# Mutating a minibinder against a Listeria DNA glycosylase

The target is a putative 3-methyladenine DNA glycosylase from Listeria.

Target sequence: MEAMITKEFFESKTTIELARDILGMRLVHQTNEGLLSGLIVETEAYLGATDMAAHSFQNLRTKRTEVMFSSPGTIYMYQMHRQVLLNFITMPKGIPEAILIRAIEPDEQAKQQMTQNRHGKTGYELTNGPGKLTQALGLSMQDYGKTLFDSNIWLEEAKLPHLIEATNRIGVPNKGIATHYPLRFTVKGSPYISGQRKNSIRTGIWK

Starting binder: RVEEAFEVIDELLDNGKIDIAETIQLVNALATSLSLQGDAIDYEEIKLDMQDFMRQFQFSEEAIEALGEFMDERFS

Modelled complex:
Amino acid sequence: MEAMITKEFFESKTTIELARDILGMRLVHQTNEGLLSGLIVETEAYLGATDMAAHSFQNLRTKRTEVMFSSPGTIYMYQMHRQVLLNFITMPKGIPEAILIRAIEPDEQAKQQMTQNRHGKTGYELTNGPGKLTQALGLSMQDYGKTLFDSNIWLEEAKLPHLIEATNRIGVPNKGIATHYPLRFTVKGSPYISGQRKNSIRTGIWK
Amino acid sequence: RVEEAFEVIDELLDNGKIDIAETIQLVNALATSLSLQGDAIDYEEIKLDMQDFMRQFQFSEEAIEALGEFMDERFS
């Protein structure tokens, strides 16, 4: 069994560092139907208002925003575009930030059950998107608020990417508090990266 | 056009429909909604995604309605 990722790992790093450093880690969901797992190959970092002091964020805490102040490693989920999206709360220095998991490389032993969960989809379509991977892993809104350290959902050290690419997903205007935008990190060459079809390679992806 | 969608959030804040913390939450949600789109962005779908997000997190009906109106004004 590979080493489980601890709360100290999440607490010691910035959101950008975490979004990079969890690439190649195994995301695991223990279900009644068995262990479902895959290697994270694509993340996006969602930064808060990084220029504000931490005590100023405490004054912004309301019922509507309280979920963003959950402890590091809390599972933050919501539906969008009819997809269940998996985020991990990071809270670096008390600042409400998160990481969206966008794609995984499925473990071979999990593929049969994932195919069932995905209604017969196979190949890279099994898990090459944020709603696809949650469906394949059997994750749902019932998992909201669990943590990666004391639940049936966790991360393990597994593989190290040979090369990581960092890109901006979109050009967000630099206007006041709207200056923050997601940073996308990928395991270069993985065929499971969302939307990737022509630049993927099958070997040399991992160290 | 992507900039215009973020301007809707700025307008909600400027008109007092949301506060600064809600603004941060919506900026992140809008970025996520855009990142789920393919090559062509469907701004009606973006509007519905954002309103659905706002309902999930119990934003006021006034703010939800205003987002819809401000999106419609820009993206007809």

All structures and binding effects described here are computed predictions, not experimental measurements.

## Trial 1: phenylalanine 6 to leucine, alanine 21 to glutamine

Predicted affinity falls, so the starting binder remains the working design. In the binder's first helix, Leu6 only grazes target Pro173, where phenylalanine covered both Val172 and Pro173. In the second helix, Gln21 loses alanine's contacts with target Leu60 and Thr65, and the neighbouring Glu22 loses its salt bridge to target Arg64. Either mutation could be responsible.

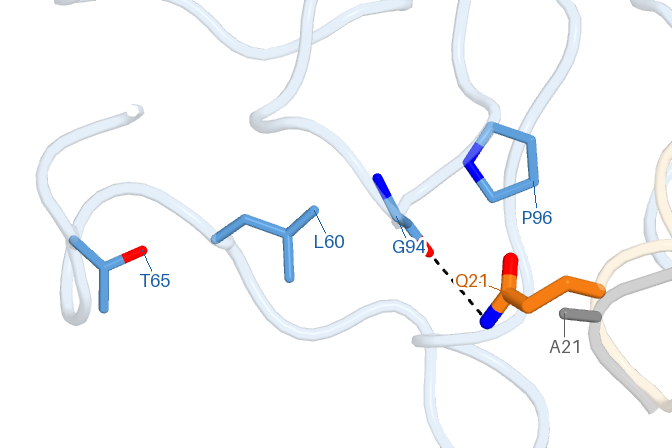
Alanine 21 to glutamine near target Leu60, Thr65 and Pro96, with the old side chain gray, the new one orange and target residues blue. Here and below, any dashes link polar atoms that lie close in one sampled model; a bond that most other predictions lack is treated as absent in the text.

## Trial 2: isoleucine 20 to glutamate, threonine 32 to glutamine

These second-helix mutations are predicted to boost binding, and both are kept. Thr32 hydrogen-bonds to target Tyr46 and Tyr78; the longer Gln32 lies against both rings and Leu100, bonding to Tyr78 and Asn87. Its amide plausibly suits this partly aromatic, partly polar site. Binder Glu20 still touches target Leu60 but leaves Ile177.

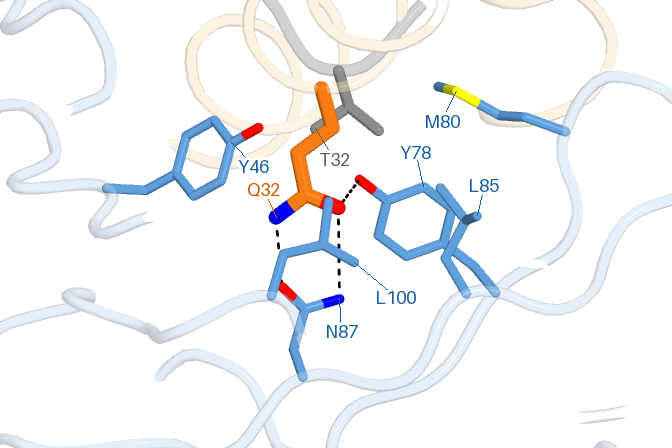
Threonine 32 to glutamine among target Tyr46, Tyr78, Asn87 and Leu100.

## Trial 3: isoleucine 24 to alanine, glutamine 32 to histidine

This variant comes out behind in the prediction and is dropped. Binder His32 preserves the hydrogen bonds to target Tyr78 and Asn87, trading Leu100 for Met80 and Leu85. Shortening binder Ile24 gives up target Ala49, Phe57 and Phe69, leaving only Pro96. The cost may lie in that lost packing or in histidine's rigid ring.

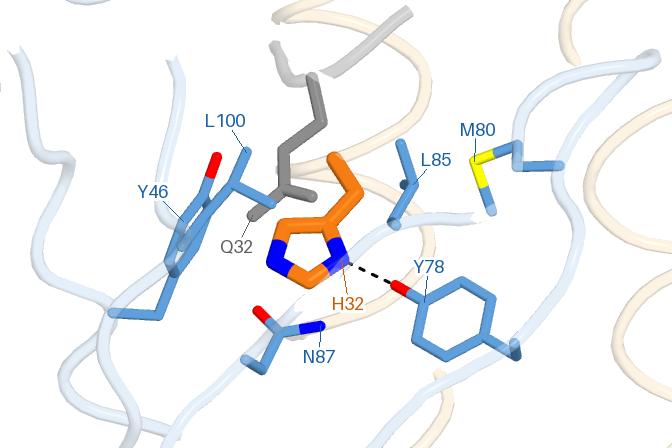
Glutamine 32 to histidine among target Tyr46, Tyr78, Met80 and Asn87.

## Trial 4: glutamine 25 to methionine, aspartate 49 to glycine

Predicted affinity rises, and both mutations join the working design. Where Gln25 meets only target Met68, the flexible, nonpolar Met25 also reaches Arg64 and Thr65. Binder Ala21 regains target Leu60 and Thr65, and binder Glu7 forms a salt bridge with target Lys175. These gains may outweigh losses in the third helix, where Gly49 lacks aspartate's hydrogen bond to target His81.

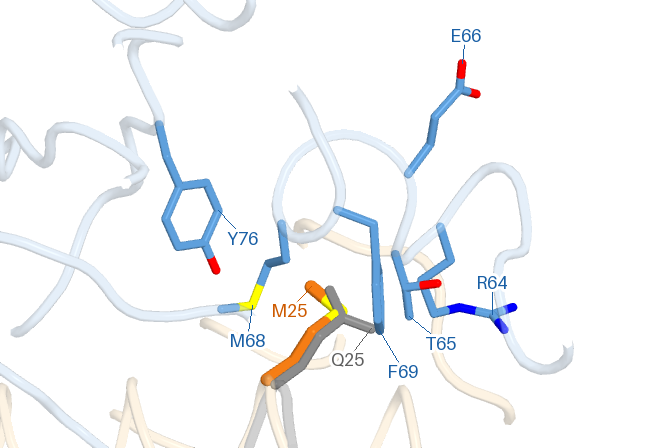
Glutamine 25 to methionine beside target Arg64, Thr65 and Met68.

## Trial 5: glutamate 3 to lysine, alanine 21 to leucine

The pair is predicted to diminish binding and is discarded. The charge reversal moves binder residue 3 from target Pro173 to Ile177. Leu21 retains target Thr65 and Phe69, but both it and binder Glu20 lose Leu60. The extra bulk may displace this end of the helix, although binder Asn28 gains hydrogen bonds to the target backbone.

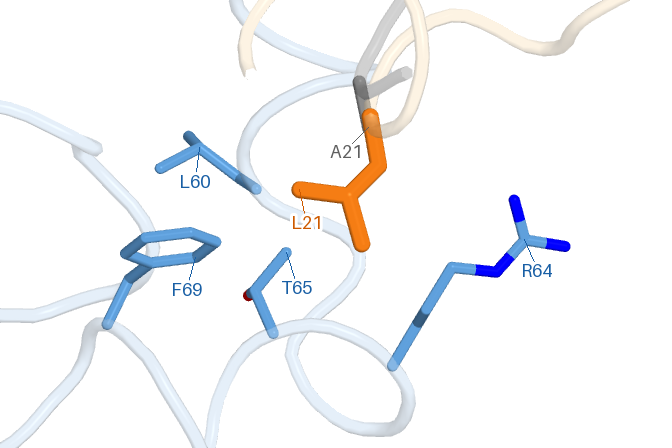
Alanine 21 to leucine beside target Leu60, Thr65 and Phe69.

## Trial 6: alanine 21 to tyrosine, glutamine 32 to tyrosine

Predicted affinity is far lower, and the working design stands. The variant cannot be placed reliably on the target, so its contacts are unknown. Binder Ala21 and Gln32 both sit closely against the target, and large rings may simply not fit.

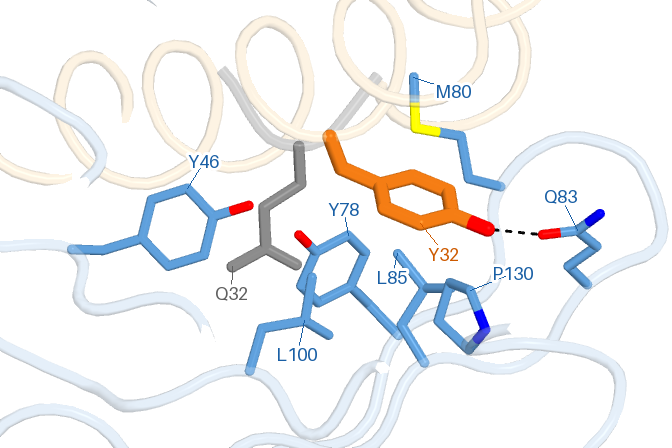
Glutamine 32 to tyrosine with target Tyr46, Tyr78, Met80 and Leu100.

## Trial 7: threonine 23 to methionine, glutamine 56 to asparagine

Predicted affinity falls, and neither mutation stays. Binder Met23 touches target Ile177, as threonine does. In the third helix, Gln56 hydrogen-bonds to the backbone of target Gln79, whereas Asn56 finds no lasting partner. The same amide on a shorter stalk probably cannot span the gap.

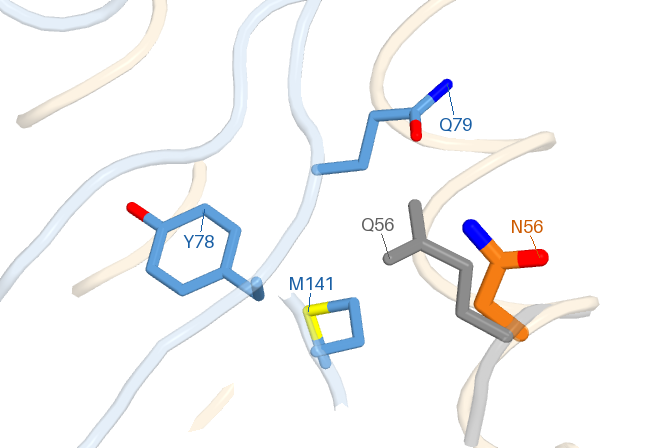
Glutamine 56 to asparagine near target Tyr78, Gln79 and Met141.

## Trial 8: alanine 21 to valine, serine 33 to leucine

The variant comes out far behind in the prediction and is set aside. Binder Val21 exchanges target Leu60 for Phe57, and its branched side chain is generally less suited to a helix. Binder Leu33 still meets target Met80 but cannot reproduce serine's hydrogen bond to His81. Both effects may contribute.

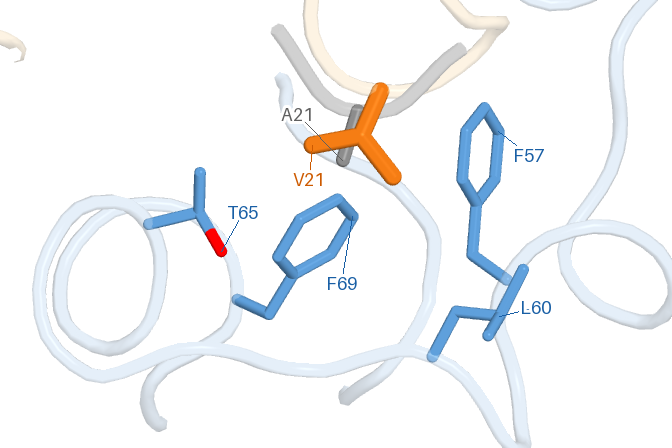
Alanine 21 to valine among target Phe57, Leu60, Thr65 and Phe69.

## Trial 9: methionine 50 to glycine, phenylalanine 57 to valine

These third-helix mutations are predicted to diminish binding greatly and are rejected. Binder Phe57 rests against target Tyr76, Tyr78 and Tyr144, its backbone bonding to Arg64. Val57 merely brushes Arg64, and the binder shifts position. Lost aromatic packing is a likely cause, though glycine may also destabilize the helix at position 50, which has little target contact.

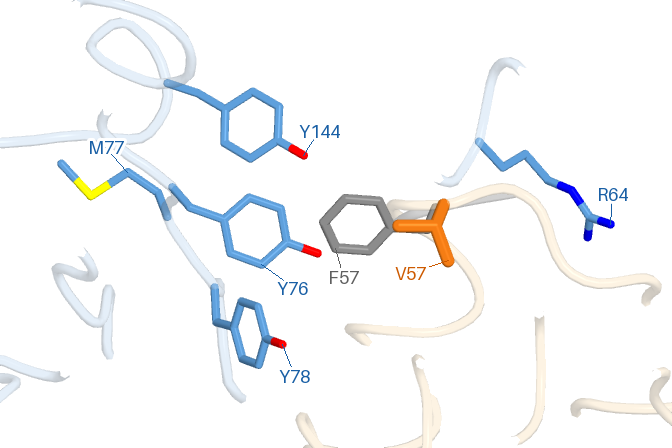
Phenylalanine 57 to valine near target Arg64, Tyr76, Tyr78 and Tyr144.

## Trial 10: glutamate 20 to isoleucine, glutamine 32 to threonine

Restoring these starting residues makes predicted affinity fall sharply, so Glu20 and Gln32 stay. Thr32 bonds to target Tyr46 and Tyr78 but misses Asn87 and Leu100, suggesting that reach matters. Binder Ile20 keeps target Leu60 while losing Met52 and Ile177.

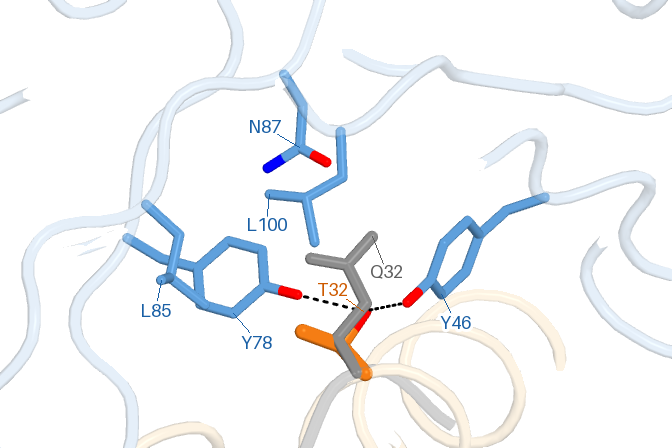
Glutamine 32 to threonine among target Tyr46, Tyr78, Asn87 and Leu100.

## Trial 11: phenylalanine 6 to proline, phenylalanine 59 to glutamine

Predicted affinity is much lower, and both mutations are dropped. Binder residue 6 loses target Val172, while Gln59, in a binder loop, scarcely reaches target Arg64, against which the phenyl ring lay. The binder also moves on the target. Beyond the missing rings, proline may distort the first helix.

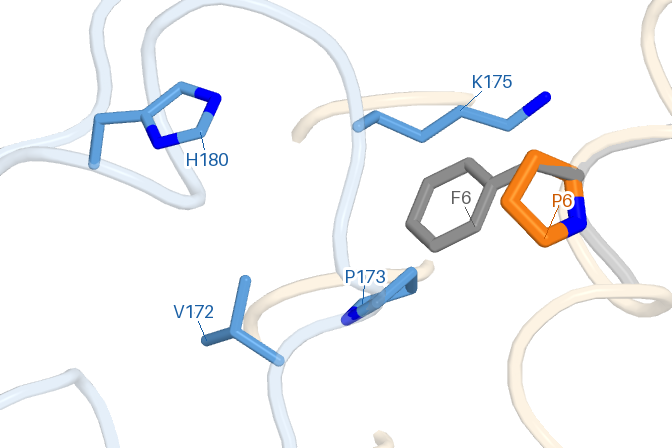
Phenylalanine 6 to proline near target Val172 and Pro173.

## Trial 12: isoleucine 24 to tyrosine, glutamate 45 to serine

The pair comes out about level in the prediction and is not adopted. Binder Tyr24 leaves target Phe57 for Gly48 and Met68 and hydrogen-bonds to the Pro96 backbone. Ser45, in the third helix, loses most of glutamate's contact with target His81. The effects may cancel, or both may be small.

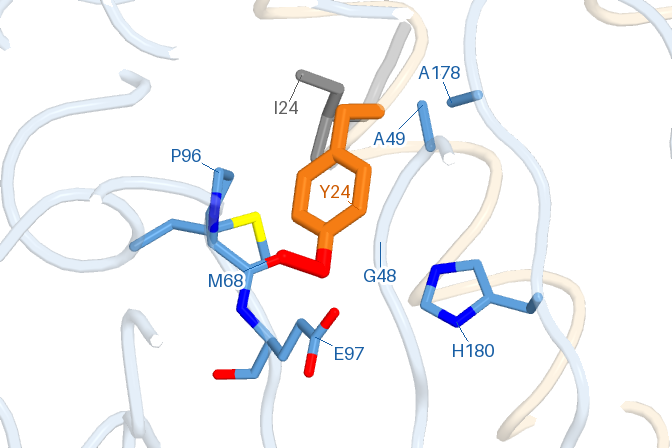
Isoleucine 24 to tyrosine beside target Gly48, Met68 and Pro96.

## Trial 13: aspartate 10 to glutamine, isoleucine 24 to serine

This variant comes out ahead in the prediction and becomes the working design. Binder Ser24 gives up target Pro96, keeps Phe57 and adds a hydrogen bond to the Ala49 backbone, which an alanine side chain could not offer. Binder residue 10 moves from target Lys175 to Ile177, joined there by binder Ile9, and binder Asn28 bonds to the backbone of target Gly48. A small hydroxyl group may suit this target loop, but neither mutation is tested alone.

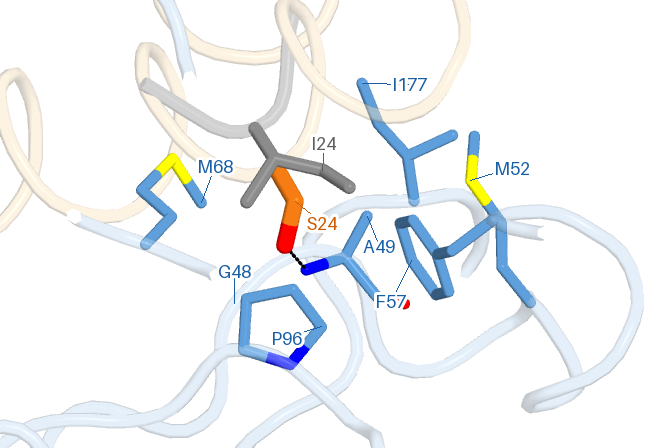
Isoleucine 24 to serine beside target Gly48, Ala49, Phe57 and Pro96.

## Trial 14: alanine 31 to arginine, leucine 34 to glutamine

Predicted affinity falls steeply, and the pair is discarded. Binder Ala31 nestles against target Tyr46 and bonds through its backbone to Arg169. Arg31 loses both interactions, and the binder is displaced, although its Gln34 gains a backbone hydrogen bond to target Arg102. A long, positive side chain near target Arg102 and Arg169 probably brings crowding and repulsion.

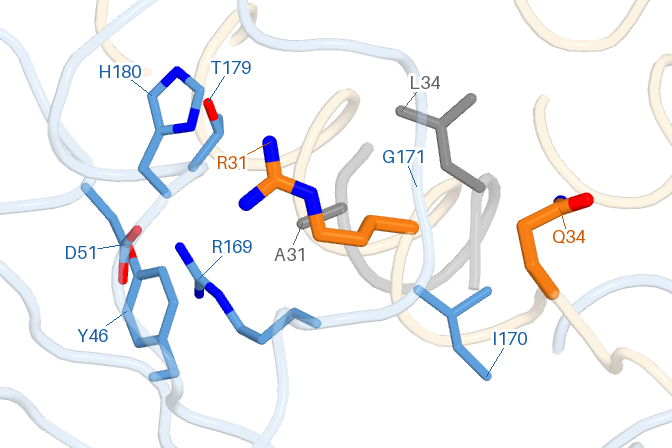
Alanine 31 to arginine and leucine 34 to glutamine near target Tyr46, Arg169 and Gly171.

## Trial 15: asparagine 28 to leucine, leucine 34 to phenylalanine

Predicted affinity is essentially unchanged, so the working design stands. Binder Leu28 keeps target Tyr46 and replaces the hydrogen bond to Gly48 with packing against Met68 and Tyr76, possibly an even trade. Like leucine, binder Phe34 only skims target Arg169.

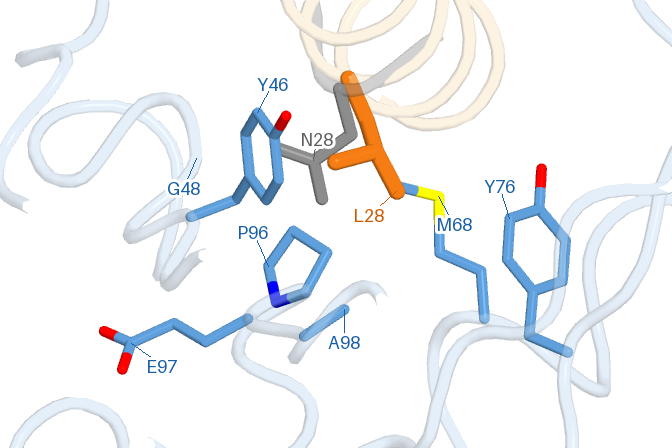
Asparagine 28 to leucine among target Tyr46, Gly48, Met68 and Tyr76.

## Trial 16: glutamate 20 to isoleucine, glutamine 32 to threonine

On the updated working design, this reversal is again predicted to diminish binding greatly and is rejected. Thr32 now makes only glancing contacts, without glutamine's hydrogen bonds, and binder Ser35 loses its bond to target Tyr46. Ile20 leaves target Met52 and Leu60 for Ala53. The repeat supports Glu20 and Gln32 as a pair without separating their roles.

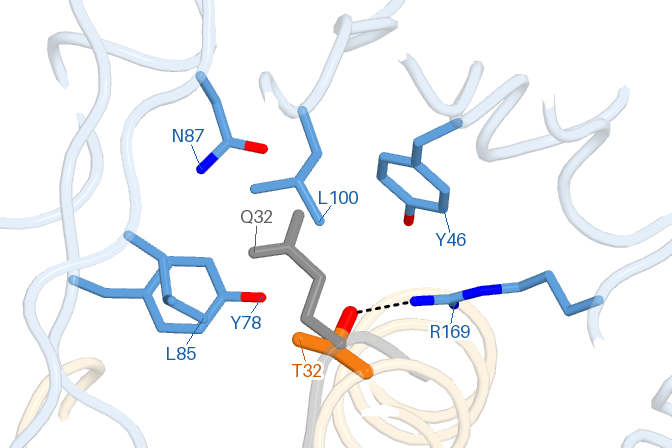
Glutamine 32 to threonine with target Tyr78, Asn87, Leu100 and Arg169.

## Trial 17: glutamate 20 to glycine, glycine 49 to aspartate

Predicted affinity is lower, and neither mutation is kept. Without a side chain, binder residue 20 loses target Met52 and Leu60, which may explain part of the decline. Binder Asp49 does not recover its earlier hydrogen bond to target His81, which swaps its bond to binder Ser33 for one to Glu45.

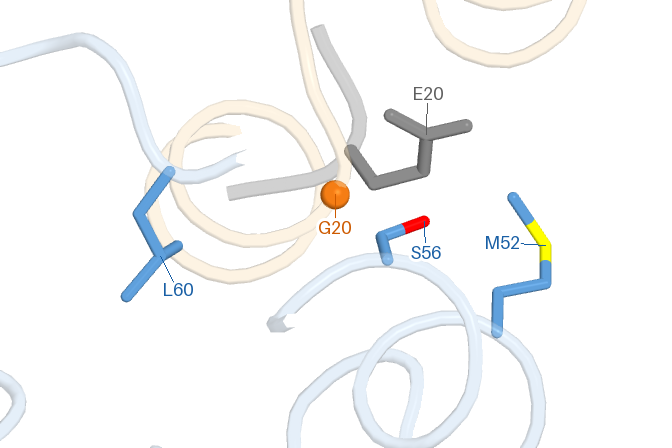
Glutamate 20 to glycine near target Met52, Ser56 and Leu60.

## Trial 18: leucine 34 to phenylalanine, phenylalanine 59 to tyrosine

The prediction shows little difference, and the working design is retained. Binder Tyr59 lies against target Arg64 as phenylalanine does, suggesting that either ring serves. Binder Phe34 has no persistent target contact, consistent with a peripheral position.

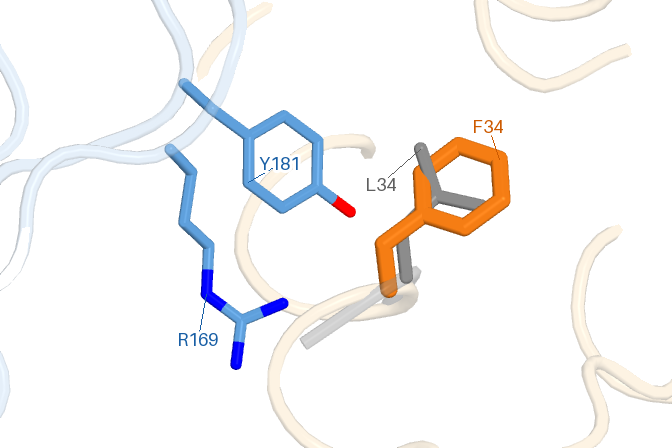
Leucine 34 to phenylalanine near target Arg169 and Tyr181.

## The final design

The best design comes from trial 13, with predicted affinity far higher than at the start and a confidently modelled interface. Its new residues are Gln10, Glu20, Ser24, Met25, Gln32 and Gly49.

Final binder: RVEEAFEVIQELLDNGKIDEAETSMLVNALAQSLSLQGDAIDYEEIKLGMQDFMRQFQFSEEAIEALGEFMDERFS

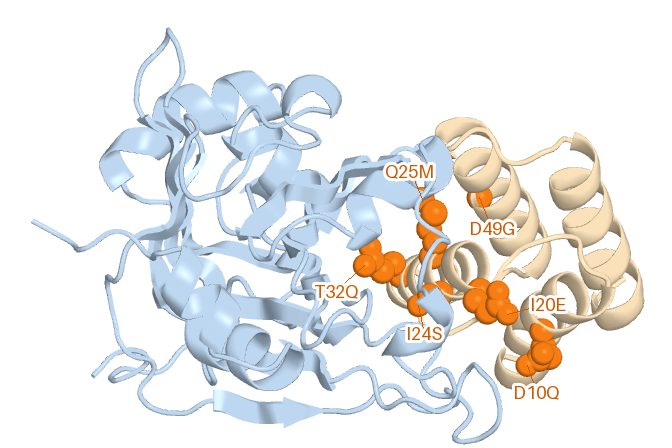
The final complex, with the target pale blue, the binder pale orange and side chains that differ from the start as orange spheres.

## What this target wants from a binder

Because every trial pairs mutations, preferences at single positions are inferences. The binder's second helix carries most of the interface. There the predictions favor Gln32, reaching target Tyr78 and Asn87, together with Glu20 against target Met52 and Leu60. They also favor alanine at 21 and 31, small hydrogen-bonding serines at 24 and 33, and a flexible nonpolar side chain at 25.

Elsewhere on the binder, they favor aromatic rings at 6, 57 and 59, facing target Pro173, the tyrosine cluster and Arg64 respectively, and glutamine's reach at 56. Positions 28 and 34 appear more tolerant. The predictions disfavor enlarging residue 21, putting arginine at 31 beside the target's arginines, and removing the aromatic rings while introducing proline at 6 or glycine at 50.